# Ranking nanobody mutants against a histidine phosphatase family protein

The target is a histidine phosphatase family protein from Eubacteriales.

Target sequence: MKIYFTRHGLTEYNKERRIQGLLDSPLTLEGKEKAKELGARLKDEGIEIIYSSDQKRAMDSAKIINEALKLDIIPDRRLREVSMLSHEGMTWAESVATDPDREDLIMQRPDLFNEGGIYPYRDALEDAIAFIFELIKTNYEKVLVMTHGSKLRVITTVLEGLDLKDTNKVELIKGLSLKIYDYNEGKFKLLHDDEDYDNFV

Starting nanobody, numbered sequentially rather than by an antibody scheme: QLQLVETGGGLVKPGGSLRLSCVVSGFDYVLLVMAWVRQAPGKELEWVSSITLIRDEKYYEDSVKGRFTISTDNAKNTLYLQMSSLKPEDTAVYYCARRLMLLGDAPYWGQGTQVTVSS

Folding the sequences together gives this model.
């Protein structure tokens, strides 16, 4: 199975460097145009189905890509972004200024980050695992997976056998960049990375 | 620094049962995922079963589904594999690992425990 992973297009909150998590903001014009470009790029790849985060920015990106592909889009909650809990809606600068120890914990030990016994990176890991096990049992040969920046880092830890604590050592792809894996007989192999990285989630 | 010690293997007749144990120690972070893998003589490593430690979700390779049960005892830092209806093709060295699936071809830790299903 060839699995094409991507991140939703640039949003208004991305431009503001504002924490989205489970909140949402509209795609920018640039984000929409880049989604059309990815659709044209993927048109002849033989992709059979699209799995997407059910969050609006991800669904909107997938729908624009799908103008070229004309496939079924399956929304899946397990592809949602990692929640940032009480700091969602802050800029990253505001979040760091408010509680720098919280930010340091997220960067160094995302596996321990919690508020009130809610562990967003652990929940994201469990959802990623469940999604991947269901996906590899399908008969599809080529699939597109639309997700989010931090979620794709967590998925990468599953595919590459990294520890959840190392999630934030994984490169953050820019919106609508591709990471392509091959799955064969219990093994994942990275086939392609656009190597187009971002510094902000 | 992480140590994994597998026990409970042995010689068993076809249709028999064994319970494998893996005692986990020396870790510096939260255990979230554990697996059993096996290697038959002259064969590659095969993933057998995995468990997630927060939601207690269990995953099985198709040939062992319904015959094997993965579980944990959180109080003892112990992973189990209850094997029943054992077949000659289950003969292997069994390893526990702190991974969801086979990644890269080698077990992480431990000497393994031999399971032999014969006569």

All structures and changes in binding described here are computed predictions, not measurements.

## Where CDR1 and CDR2 meet the target

Problem: Binder L32, in CDR1, rests against target R122, L125 and L164. How does L32Y compare with the starting design, our first template?

Solution: The mutant ranks far lower, so the template stays. No reliable pose is predicted. The larger, more polar tyrosine may be hard to accommodate with the rest of the binder as it stands.

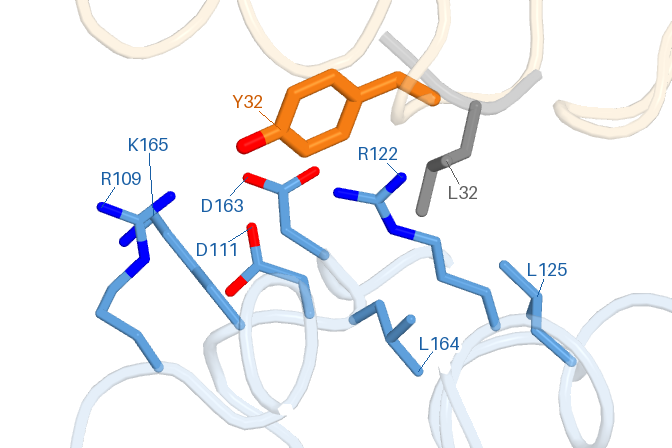
L32Y overlaid on the template's pose near target R122, L125 and L164, with the old side chain gray, the new one orange and target residues blue. The close-ups each come from a single predicted structure, whose polar contacts are dashed; a bond that most other predictions lack is treated as absent in the text.

Problem: In CDR2, binder R55 forms salt bridges with target D123 and D127, and meets E126 through packing and a backbone hydrogen bond. What does R55G do?

Solution: It ranks far lower, and R55 is kept. The mutant has no convincing placement, probably because glycine offers neither charge nor packing to this acidic stretch of helix.

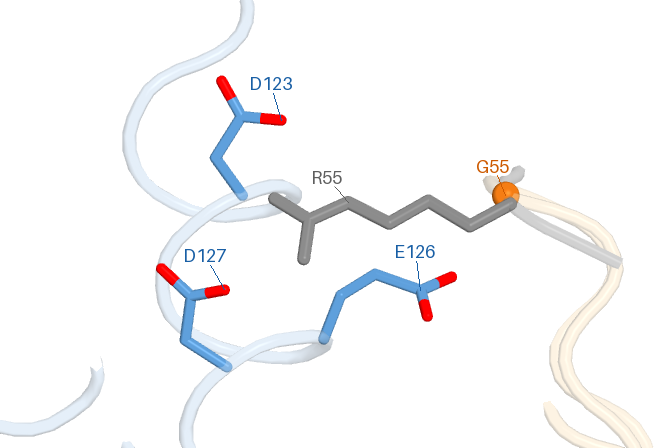
R55G overlaid on the template's pose beside target D123, E126 and D127.

## CDR3 and CDR1 against the target's helices

Problem: Binder L100, in CDR3, lies against target I129 and F133. Where does L100F rank?

Solution: It ranks higher and becomes the template. F100 keeps both contacts and reaches target V158, while binder V33 now touches target I129. The aromatic ring likely fills this hydrophobic patch more completely.

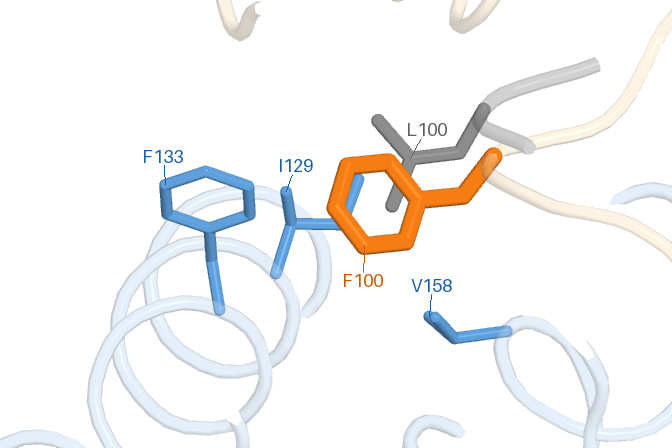
L100F with target I129, F133 and V158.

Problem: Binder V30, in CDR1, only grazes target R109, D111, L112 and R122. What comes of V30I?

Solution: This mutant ranks higher, and I30 is carried forward. Isoleucine settles against target L112, suggesting that one extra carbon closes a small gap between nonpolar side chains.

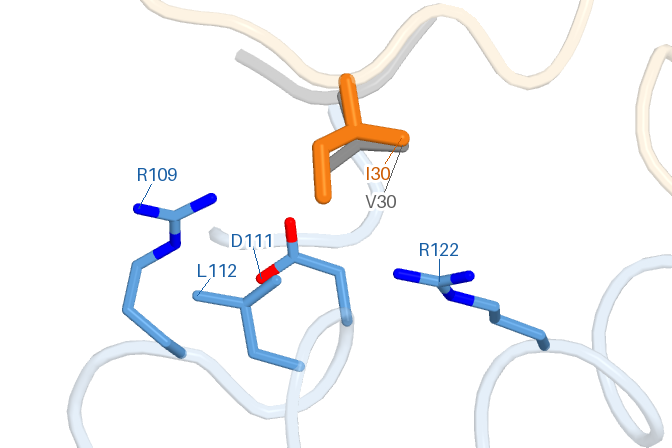
V30I with target R109, D111, L112 and R122.

## Around target E126, L125 and G161

Problem: Binder R55 pairs with target D123 and D127, while its CDR2 neighbor E57 brushes target E126. How do R55G and E57T fare together?

Solution: The pair ranks far lower and is dropped. Its pose is uncertain. Removing a negative charge near an acidic surface apparently cannot make up for losing the arginine.

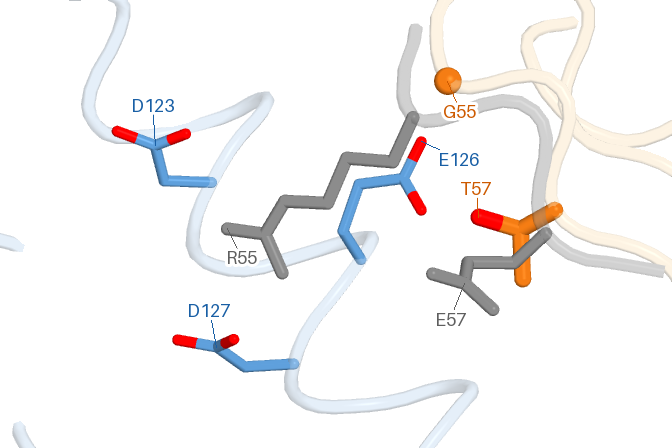
R55G and E57T overlaid on the template's pose near target D123, E126 and D127.

Problem: The template now carries F100 and I30, and its L32 still contacts target R122, L125 and L164. What does L32Y do in this setting?

Solution: Again it ranks far lower, leaving the template unchanged. No dependable pose emerges, so those two mutations do not seem to help the binder accommodate tyrosine.

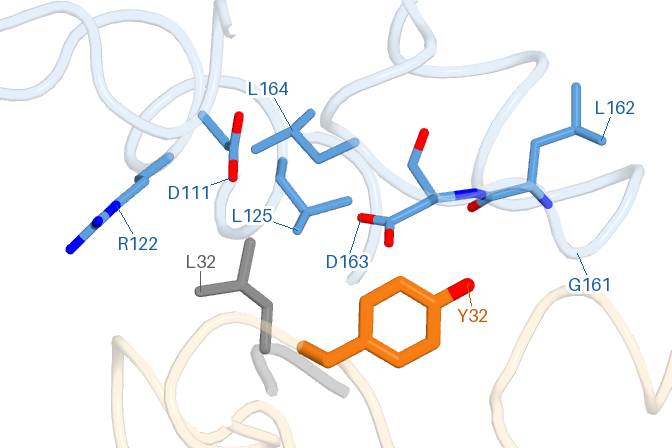
L32Y overlaid on the template's pose near target D111, R122, L125 and L164.

Problem: Binder L32 has those same three partners, and R99, in CDR3, leans on target G161. What happens when L32Y is combined with R99Q?

Solution: The double mutant ranks higher, and both mutations enter the template. Y32 retains leucine's partners and adds packing and a hydrogen bond to target D111, while Q99 hardly reaches G161. Binder I30 loses its packing against target L112, and framework residue E44 loses a salt bridge to target K187.

L32Y alone ranks far lower on the same template, so its effect depends on position 99. Perhaps the smaller glutamine lets the loops shift enough to seat the ring. R99Q is not tried alone, so its separate value is unknown.

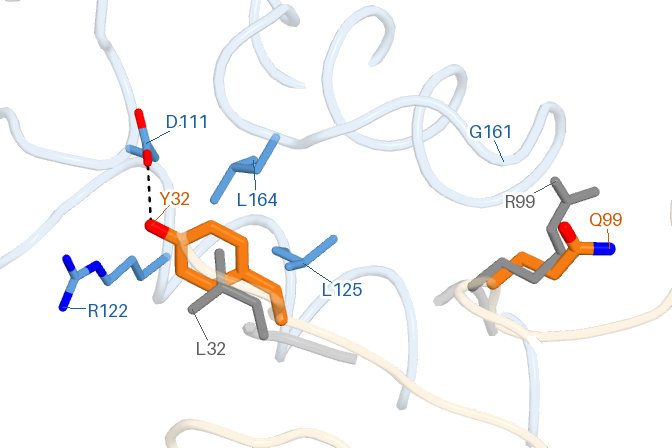
L32Y and R99Q with target D111, R122, L125, G161 and L164.

## CDR2 and the acidic patch

Problem: In this template, binder R55 still bridges target D123 and D127 and contacts E126. How does R55G rank here?

Solution: Far lower, so arginine remains. The complex cannot be modelled with confidence, which suggests that the added bond to target D111 is no substitute for the salt bridges.

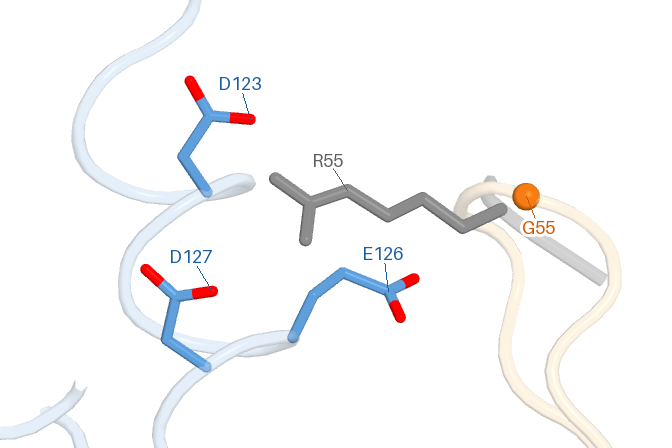
R55G overlaid on the template's pose, facing target D123, E126 and D127.

Problem: R55K puts a different positive side chain at the binder position that engages target D123, E126 and D127. What is the result?

Solution: Lysine ranks far lower and is not adopted. It gives no trustworthy pose, so charge alone appears insufficient. Arginine's longer reach and broad guanidinium group may be needed to engage both aspartates at once.

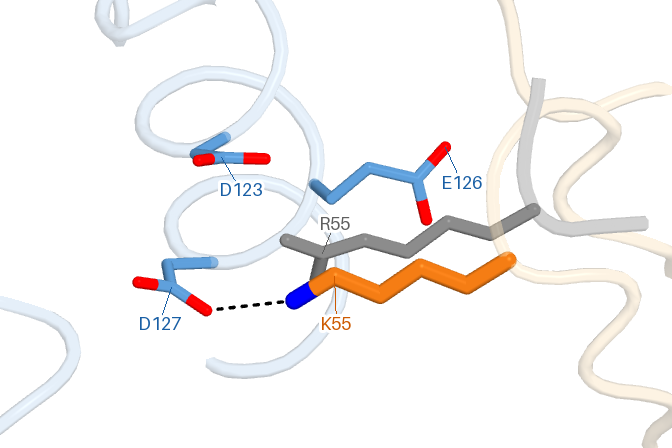
R55K with target D123, E126 and D127.

## CDR3 beside the target's strand

Problem: Binder G104, in CDR3, makes a backbone hydrogen bond with target K187. How does adding a methyl group through G104A affect the ranking?

Solution: The mutant ranks far lower, and glycine stays. A104 only skims K187, and binder Y32 loses its packing against target R122, L125 and L164. The loop may need glycine's small size or backbone freedom, with a disturbance here spreading across the interface.

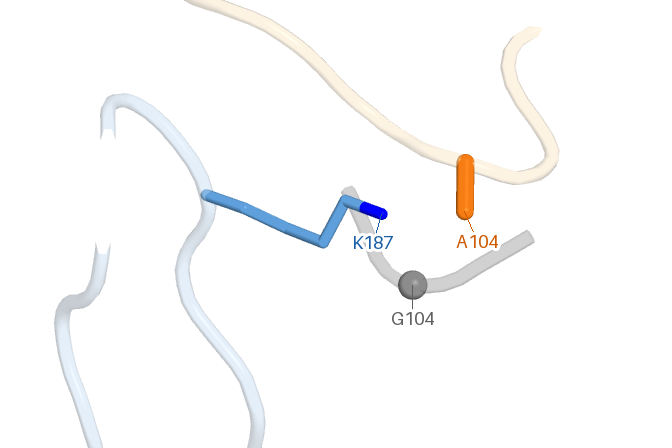
G104A beside target K187.

## Across CDR1 and CDR2

Problem: Binder Y32 hydrogen-bonds to target D111 and sits against it, R122, L125 and L164. What follows from Y32K?

Solution: The template keeps tyrosine, as lysine ranks far lower. K32 makes no lasting target contact, although binder E44 regains its salt bridge to target K187. A flexible, charged side chain is probably a poor match for two leucines and an arginine, even with an aspartate nearby.

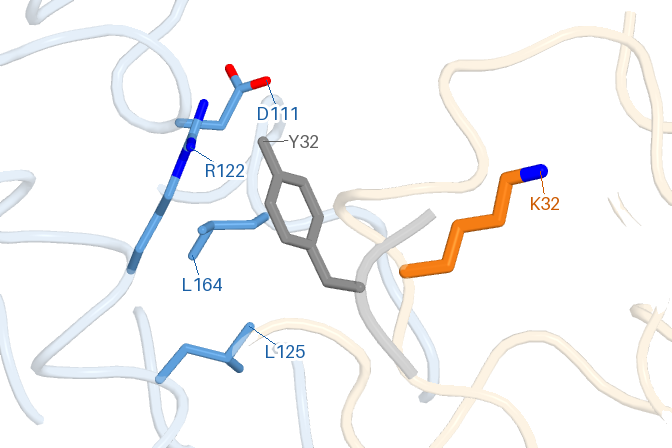
Y32K with target D111, R122, L125 and L164.

Problem: Binder I30 now lightly touches target D111, L112 and R122, while R55 holds target D123, E126 and D127. Where does a mutant with I30V and R55N land?

Solution: It ranks far lower, and neither mutation is kept. No clear pose is predicted. The short, neutral asparagine cannot form salt bridges, making it the likelier cause given the other mutants at position 55, though I30V may contribute.

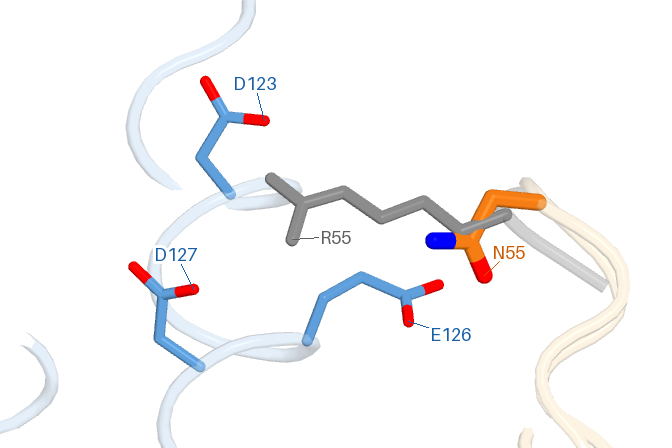
R55N overlaid on the template's pose near target D123, E126 and D127.

Problem: Binder Y29, in CDR1, makes only glancing contact with target D163 in this template. How does Y29H compare?

Solution: Histidine ranks higher and joins the template. H29 has no persistent partner on the target, so the contacts do not explain the gain.

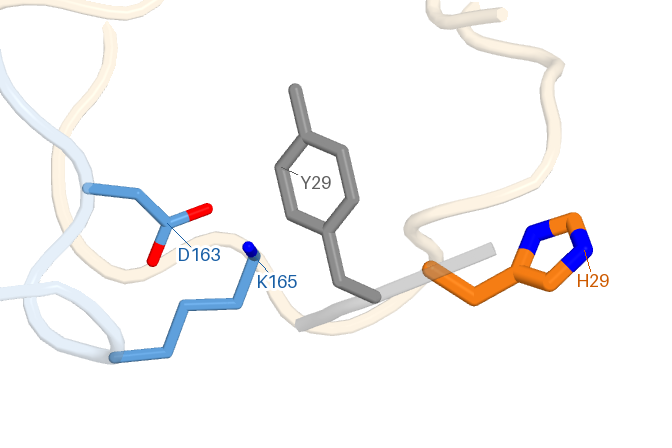
Y29H with target D163 and K165.

Problem: Binder I30 grazes target R109, D111 and L112, and Y59, in CDR2, covers target I129, A130 and F133. What do I30V and Y59G do together?

Solution: They rank far lower and are set aside. The mutant lacks a reliable pose. Stripping the tyrosine ring from a hydrophobic patch is a plausible cause, but the two mutations are not separated here.

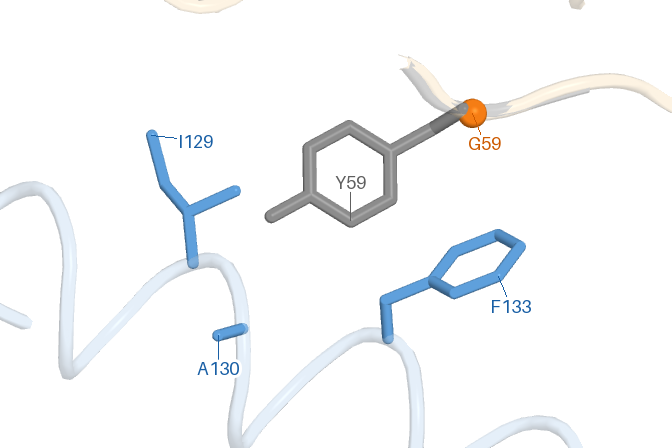
Y59G overlaid on the template's pose near target I129, A130 and F133.

Problem: Binder D28, in CDR1, has no consistent contact with the target. What is the effect of D28F?

Solution: This mutant ranks far lower, so D28 stays. Its placement is uncertain, and no direct contact of D28 accounts for that. The aspartate might support the loop's shape, or a bulky ring might disturb it.

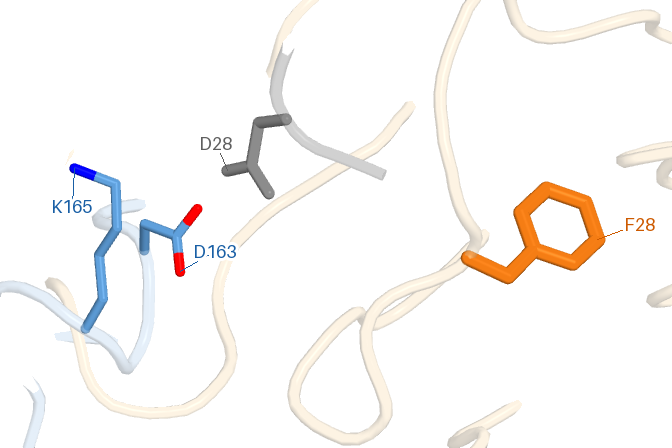
D28F overlaid on the template's pose near target D163 and K165.

## The whole interface

The best design in the series is the template carrying Y29H, V30I, L32Y, R99Q and L100F. It ranks far higher than the start, and its interface is predicted with confidence.

Final sequence: QLQLVETGGGLVKPGGSLRLSCVVSGFDHILYVMAWVRQAPGKELEWVSSITLIRDEKYYEDSVKGRFTISTDNAKNTLYLQMSSLKPEDTAVYYCARQFMLLGDAPYWGQGTQVTVSS

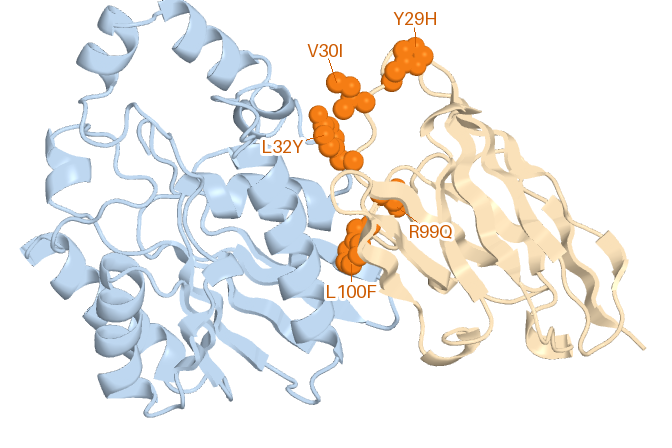
The final complex, with the target pale blue, the binder pale orange and the side chains that differ from the start as orange spheres.

The predictions favor a binder that serves both the acidic and the hydrophobic parts of the target's helical surface. Arginine at binder position 55 pairs with target D123 and D127, while binder T52 hydrogen-bonds to target E126. Binder V33, W47, Y59, F100 and M101 cover the patch around target I129 and F133, with phenylalanine preferred to leucine at 100.

Tyrosine at binder position 32 links target D111 to the surface around L125 and L164, but among these mutants it is favored only alongside Q99. Histidine is preferred at 29 for unclear reasons, and isoleucine at 30, although its packing does not persist. In the final model, the backbone of binder L102 hydrogen-bonds to those of target G186 and F188, and the backbone of binder G104 also bonds to F188.

For predicted binding, avoid replacing binder R55, even with lysine, and avoid lysine at 32, alanine at 104, phenylalanine at 28 and probably glycine at 59.